Mutational analysis of a nanobody designed against human PTPN20

The site considered here, on human tyrosine-protein phosphatase non-receptor type 20 (PTPN20), posed a problem of mixed chemistry. It placed a strand with available backbone hydrogen-bonding groups beside helices where positively charged side chains lay among hydrophobic ones, and a single binder surface had to accommodate them all. The binder was a 124-residue nanobody (VHH). All structures and binding outcomes below were computed, and none was measured.

Target sequence: IMQEFMALELKNLPGEFNSGNQPSNREKNRYRDILPYDSTRVPLGKSKDYINASYIRIVNCGEEYFYIATQGPLLSTIDDFWQMVLENNSNVIAMITREIEGGIIKCYHYWPISLKKPLELKHFRVFLENYQILQYFIIRMFQVVEKSTGTSHSVKQLQFTKWPDHGTPASADSFIKYIRYARKSHLTGPMVVHCSAGIGRTGVFLCVDVVFCAIVKNCSFNIMDIVAQMREQRSGMVQTKEQYHFCYDIVLEV

Starting nanobody sequence: QVQLQESGGGLVQPGGSLRLSCAASGFTFSSYRMSWVRQAPGEGREWVSGISSSGGSTDYADSVKGRFTIARDNVKNTLYLLMDSLKSDDTAVYYCAKEGSWTLDSLPYYFDSWGQGTQVTVSS

Modelled complex:
Amino acid sequence: IMQEFMALELKNLPGEFNSGNQPSNREKNRYRDILPYDSTRVPLGKSKDYINASYIRIVNCGEEYFYIATQGPLLSTIDDFWQMVLENNSNVIAMITREIEGGIIKCYHYWPISLKKPLELKHFRVFLENYQILQYFIIRMFQVVEKSTGTSHSVKQLQFTKWPDHGTPASADSFIKYIRYARKSHLTGPMVVHCSAGIGRTGVFLCVDVVFCAIVKNCSFNIMDIVAQMREQRSGMVQTKEQYHFCYDIVLEV
Amino acid sequence: QVQLQESGGGLVQPGGSLRLSCAASGFTFSSYRMSWVRQAPGEGREWVSGISSSGGSTDYADSVKGRFTIARDNVKNTLYLLMDSLKSDDTAVYYCAKEGSWTLDSLPYYFDSWGQGTQVTVSS
């Protein structure tokens, strides 16, 4: 396991970060050094505008699993985030962070706060239709209305609330159920997955989701290969050796 | 048929105490994790507390930790919630909920059966 992670860390991947490094886009990045590759970044609208988000396609046993890996939205990027979700027809958002952890802001509160008042954005109105607070995650059902057309989309957000401030969850069971709930909730578009930077916990989620899909289909899988595919499409996916080890720990529990 | 019947709710003053009970039938009670879930008017449902099938492991939402105690009696097939130091924010309908069986290839039903609920009102 450790040797596999070191091999992934030493691999020299060609790719450019010109869009994320443009002066006009620097304020759109939560972390200046965590950027999408130009070739796989998610474009916004006709002008192909910038958001810190990457398309991720993982192939295993002839099946393709499609995701958007992205940072936790900033106050200045909330409109862009919802535009991305709508333009890609995504119906699931997996959020693997609390808004504030250890006194540090990890992600802005980008959704409507209550059932009574919608979130008013430039081009969209987002309604919170229902929510359930569970032991390990929160389920939120949104209706997103595009103001110009009146077209509406249903989006389910699943916020995992029990990732510890340090390390990885002690209980794999809660995270397993969370991932499977997200997969079973998927209907359209790429699954949008984020934490704070969109590479660490997000990488673990993607890896384990693909592995569980393979197990259910009685198909082979290789964790190193899955992580290698992700890293080709968004730099640094599965950020630490502890997170990489956790991918194996989760699979062995099944 | 799974049946869950809550009782023990009522009107209580802030700082008061209540004991909720949930009579279970129609399934092997001792084989399943059980939870209490509450819902205040106009709000979503909120998990309050859970207990393992044997009763050896318990957990609580931060909002009630230190004030509420979950327990079960696997001989009487009854789930309990002891509520102390009650606050106005605890006003809700309280439901007894059964966790469903789960496998990798099925939809995880966090709770597959619910009672009708018992009203708890905390006001002066």

Residues were numbered sequentially along each chain, not by an antibody scheme. In the starting model, nanobody framework residues E43 to W47 ran alongside target residues Y131 to Q135, with R45 and W47 pairing backbone to backbone with the target strand. D59, in the second complementarity-determining region (CDR2), hydrogen-bonded to target Q135. CDR3 lay across the target helices bearing I176 to K184 and F212 to V216. Each round mutated the current lead, the best design up to that point, and was judged against it.

Round 1. The predicted effect of R33->L/L107->W on binding was strongly unfavorable. In CDR1, R33 had only grazed target Q135, and leucine found no stable partner. In CDR3, L107 had rested against target K184, whereas tryptophan lay against K177, R180 and Y181. Binder Y109 and F111 gained contacts, but P108 lost target R180 and Y181, and L104 lost target I215. The bulky indole may have displaced its neighbors, although its effect could not be separated from that of R33->L. The starting design remained the current lead.

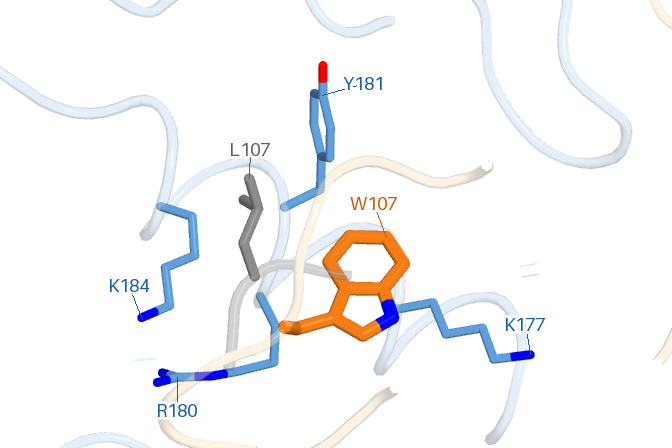
L107->W is shown with target K177, R180, Y181 and K184, with the old side chain in gray, the new one in orange and target residues in blue. In every panel, a dashed line is a polar contact in that particular model; the text goes by what most predictions agree on, which may be fewer bonds.

Round 2. D105->W pushed predicted binding upward. This CDR3 aspartate had contacted target V216 and made a backbone hydrogen bond to K184. Tryptophan kept the valine contact without that bond, while binder L107 gained target R180 and P108 lost target R180 and Y181. As the only mutation, it accounted for the gain, plausibly because an aromatic ring suited the nonpolar valine better than a carboxylate did. W105 was carried forward.

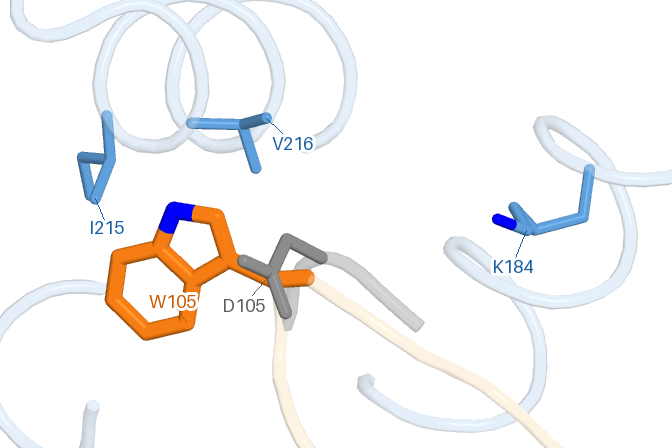
D105->W is shown with target K184, I215 and V216.

Round 3. Introducing L104->M into CDR3 decreased the computed affinity. Leucine had nestled among target R180, F212, I215, V216 and V254, with a backbone hydrogen bond to R180. Methionine retained only F212, I215 and V254. Binder W102 gained target R180, but R33 lost a hydrogen bond to target Q135 and approached the like-charged K177. Branched leucine probably fitted this hydrophobic patch better than the more flexible methionine, and it was kept.

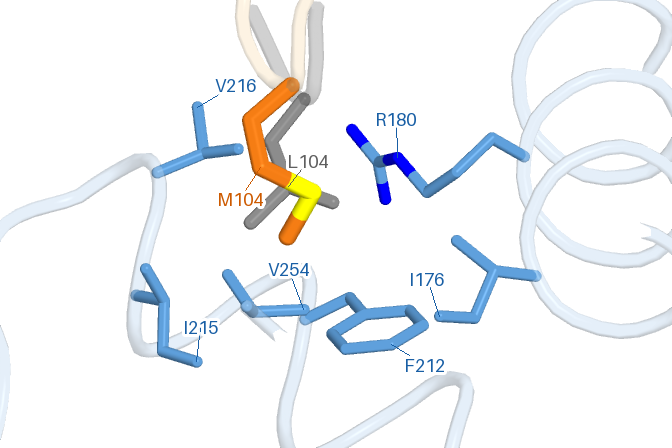
L104->M is shown with target I176, R180, F212, I215, V216 and V254.

Round 4. The binder bearing W105->D/L107->I/Y109->D was predicted to hold the target slightly better than the current lead. All three positions lay in CDR3. Residue 105 still touched target V216. Isoleucine kept the leucine's contact with target R180 but exchanged Y181 for K184, to which it also made a backbone hydrogen bond. Y109 had lacked a stable partner, whereas D109 brushed target K184. Since W105->D reversed an earlier gain, the other mutations presumably compensated, perhaps partly by bringing negative charge near a basic helix. All three were carried forward.

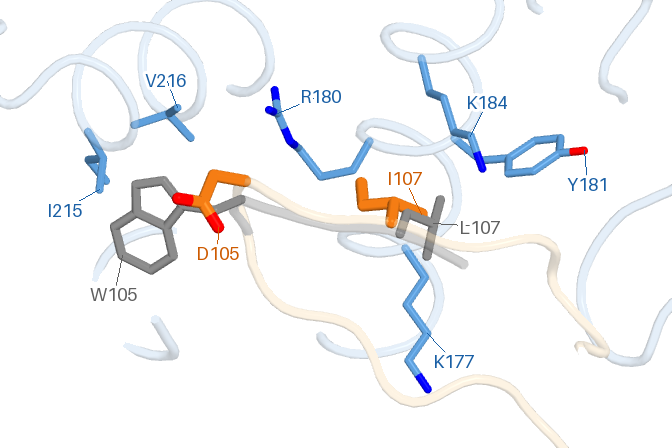
L107->I and W105->D are shown with target K177, R180, Y181, K184, I215 and V216.

Round 5. Once R33->W/W102->E/P108->Q was made, the modelled interaction was severely undermined. Residue 33 had no lasting target contact before or after. In CDR3, W102 had covered target I176 and K177, but glutamate reached only K177. P108 had skimmed target Y181 and K184, and glutamine made a backbone hydrogen bond to K184. Binder L104 lost target I215 and V216, and D105 also lost V216. Removing the aromatic surface or the proline's rigidity could have loosened the loop, but neither cause was isolated. The mutations were discarded.

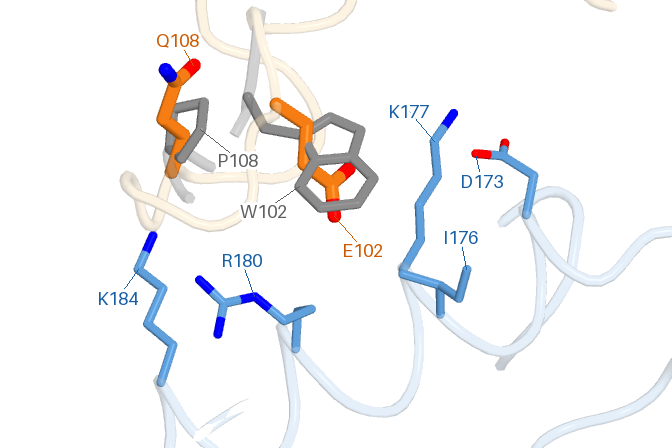
W102->E and P108->Q are shown with target D173, I176, K177, R180 and K184.

Round 6. The computed effect of G100->T/I107->L on binding was slightly unfavorable. CDR3 position 100 had no persistent target contact as either residue, and leucine reproduced the isoleucine's contacts with target R180 and K184, including the backbone hydrogen bond. The contacts therefore did not explain the small loss, and the current lead was unchanged.

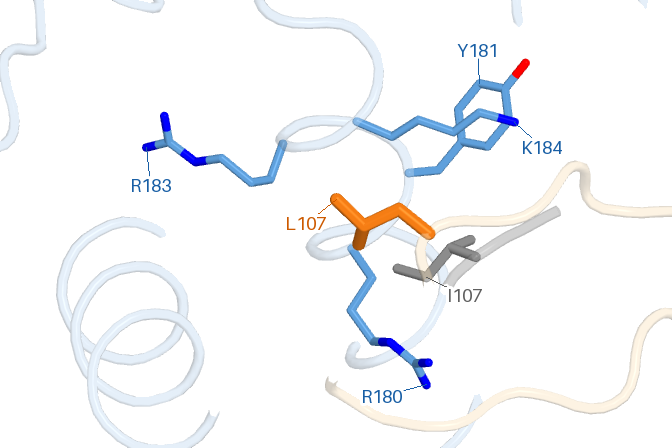
I107->L is shown with target R180, Y181, R183 and K184.

Round 7. E99->Y/Y110->F pushed predicted binding downward. In CDR3, E99 had lightly touched target K177, whereas tyrosine grazed Q135. Y110 had lain against target L134 and F137, and phenylalanine kept F137 but traded L134 for K177 and Y181. Binder W102, D105 and P108 gained contacts with the basic helix, yet W102 lost target I176 and L104 lost target I215 and V216. These hydrophobic losses, or the removal of an acid near K177, may have outweighed the gains. Neither mutation was kept.

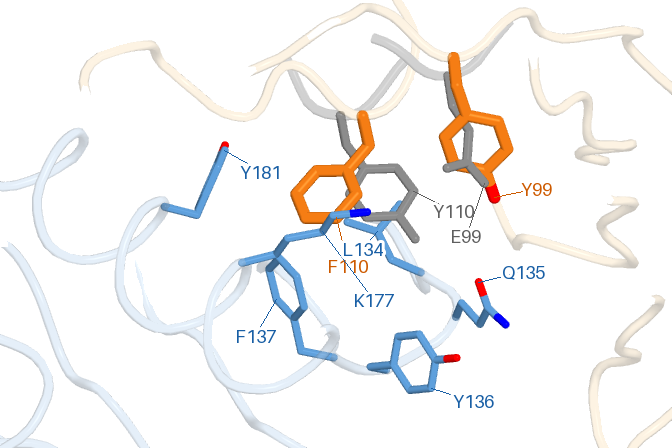
Y110->F and E99->Y are shown with target L134, Q135, Y136, F137, K177 and Y181.

Round 8. Introducing S101->R/D105->Y/I107->Y left the expected affinity about the same. CDR3 position 101 still had no stable partner, and Y105 met target V216 as aspartate had. Y107 preserved the isoleucine's contacts and added a hydrogen bond to target R180. Other gains included a salt bridge from binder R33 to target D173, but L104 lost target V216 and its backbone hydrogen bond to R180. Gains and losses apparently cancelled, and the current lead stood.

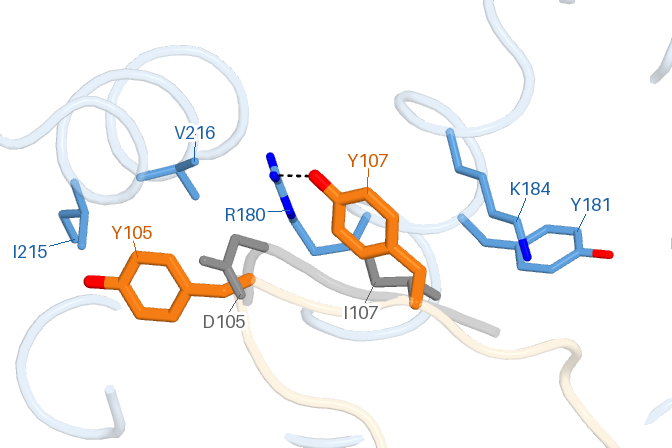
I107->Y and D105->Y are shown with target R180, Y181, K184, I215 and V216.

Round 9. The binder bearing D105->W/S106->D/I107->L was predicted to hold the target better than the current lead. Tryptophan extended the contact at 105 from target V216 to I215. Leucine added target Y181 to the isoleucine's contacts with R180 and K184, while CDR3 residue 106 had no regular partner in either form. Binder P108 and Y110 gained backbone hydrogen bonds to target Y181, and Y110 reached K177, although L104 lost V216. A contribution from tryptophan would agree with round 2, but this round did not isolate it. All three mutations were carried forward.

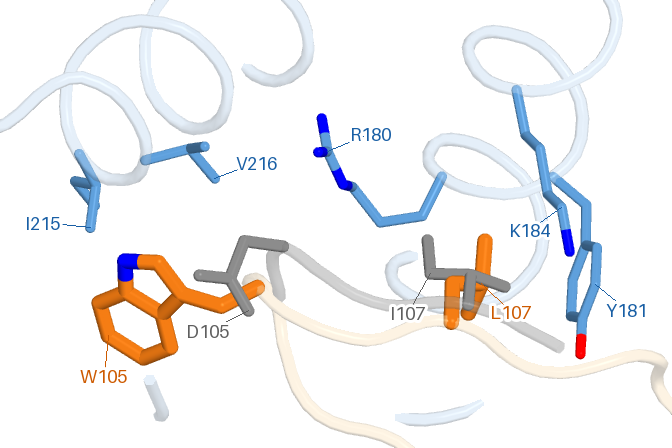
I107->L and D105->W are shown with target R180, Y181, K184, I215 and V216.

Round 10. Once S101->R/W105->Y/D109->E was made, the modelled interaction stayed about as strong as in the current lead. R101, like serine, found no lasting partner, and Y105 kept target V216 but lost I215. D109 had only skirted target Y181 and K184, whereas the longer glutamate formed a salt bridge with K184. The bridge may have offset the smaller ring, or both changes may have mattered little. None of the mutations was retained.

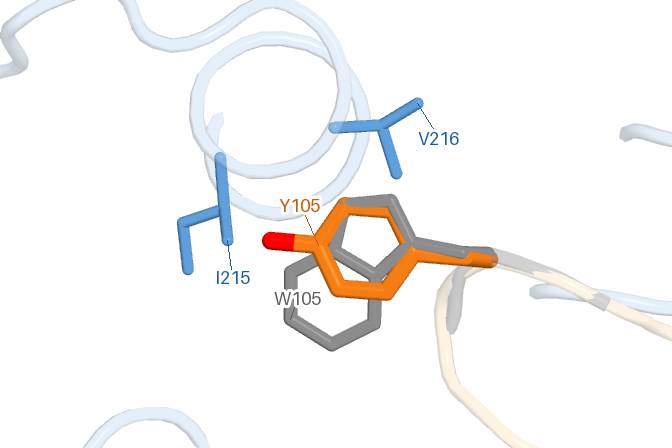
W105->Y is shown with target I215 and V216.

Round 11. The predicted effect of F111->H on binding was probably unfavorable. Near the end of CDR3, F111 had rested against target L134, whereas histidine only brushed Q132 and L134. Binder E99 lost a salt bridge to target K177, Y110 lost contact with the same lysine, and W105 lost target I215. The more polar ring seemed a poorer partner for leucine, and F111 was kept.

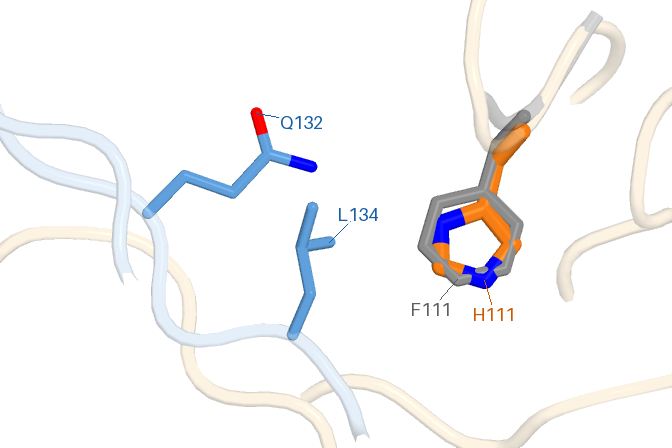
F111->H is shown with target Q132 and L134.

Round 12. S101->R/W105->Y/D106->E moved predicted binding in neither direction appreciably. Positions 101 and 106 had no sustained target contact before or after, and tyrosine again held target V216 without I215. No new salt bridge appeared this time, suggesting that the I215 contact at 105 was worth little by itself. The current lead was unchanged.

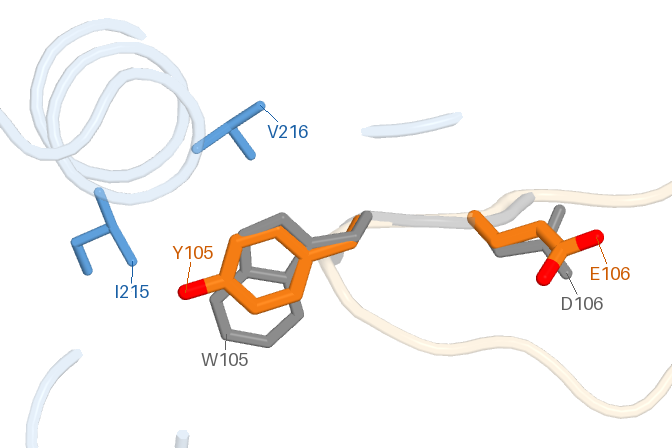
W105->Y and D106->E are shown with target I215 and V216.

Round 13. Introducing F111->S greatly decreased the computed affinity. Serine gave up the contact with target L134 and formed no other. Binder E99 lost its salt bridge to target K177, W102 lost target I176, and L104 shifted from target R180 to I176. New backbone hydrogen bonds from binder T103 and D106 to target R180 did not compensate. Such widespread changes from one mutation suggested that the phenyl ring helped to position the whole of CDR3. The mutation was discarded.

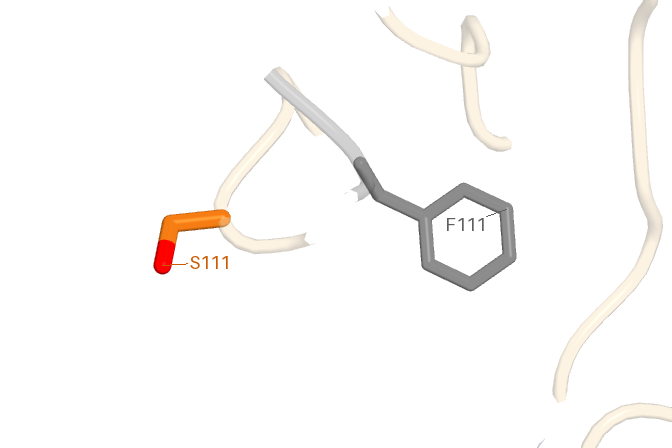
F111->S is shown with the old binder laid onto the new pose, with no target residue close enough to be drawn.

Round 14. The binder bearing G100->A/S101->R/W105->Y was predicted to hold the target about as well as the current lead. Positions 100 and 101 remained without stable partners, Y105 kept target V216 but not I215, and binder D109 gained a salt bridge to target K184. Tyrosine again appeared to be an adequate substitute for tryptophan, but the mutations were not adopted.

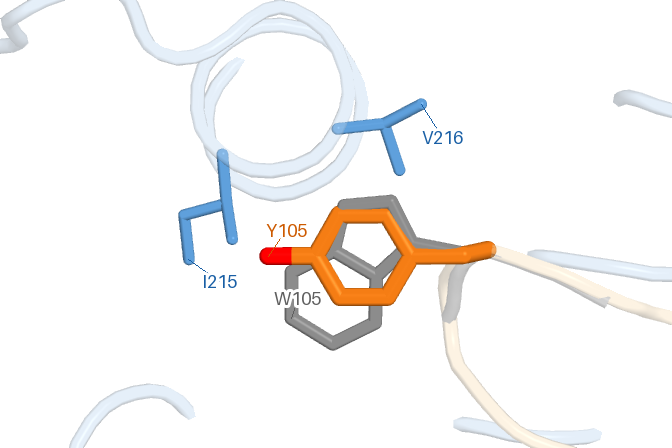
W105->Y is shown beside target I215 and V216.

The best design overall came from round 9 and differed from the start by D105->W/S106->D/Y109->D, position 107 having returned to leucine. It was predicted to bind far better than the starting nanobody, and its interface was modelled with confidence.

Final nanobody sequence: QVQLQESGGGLVQPGGSLRLSCAASGFTFSSYRMSWVRQAPGEGREWVSGISSSGGSTDYADSVKGRFTIARDNVKNTLYLLMDSLKSDDTAVYYCAKEGSWTLWDLPDYFDSWGQGTQVTVSS

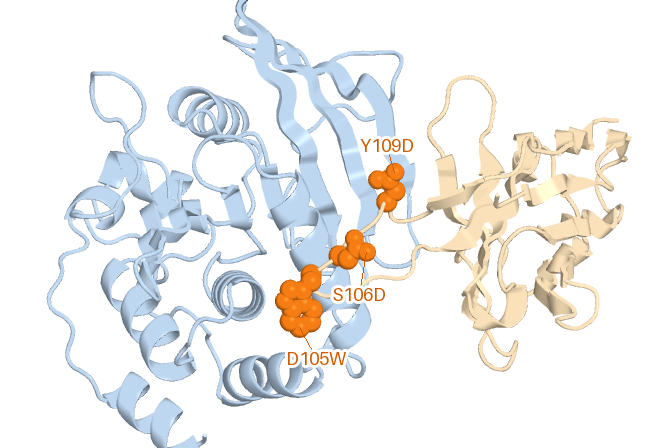
The whole final complex is shown with the target in pale blue, the binder in pale orange and the side chains that differ from the start as orange spheres.

Taken together, the predictions favored a binder that paired its framework with the target strand at Y131 to I133, a feature never mutated here, and laid a largely hydrophobic CDR3 across the helices. They favored leucine at binder position 104 against target F212, I215 and V254, a large aromatic residue at 105 beside target V216, and phenylalanine at 111 against target L134. Leucine or isoleucine at 107 suited target R180 and K184. Support for binder W102, P108 and Y110, and for acids at 99, 106 and 109, came only from combined mutations, and extra salt bridges did not reliably improve predicted binding. The predictions argued against methionine at 104, serine and probably histidine at 111, and combinations that drew L104 away from target I215, including those with tryptophan at 107 or glutamate at 102.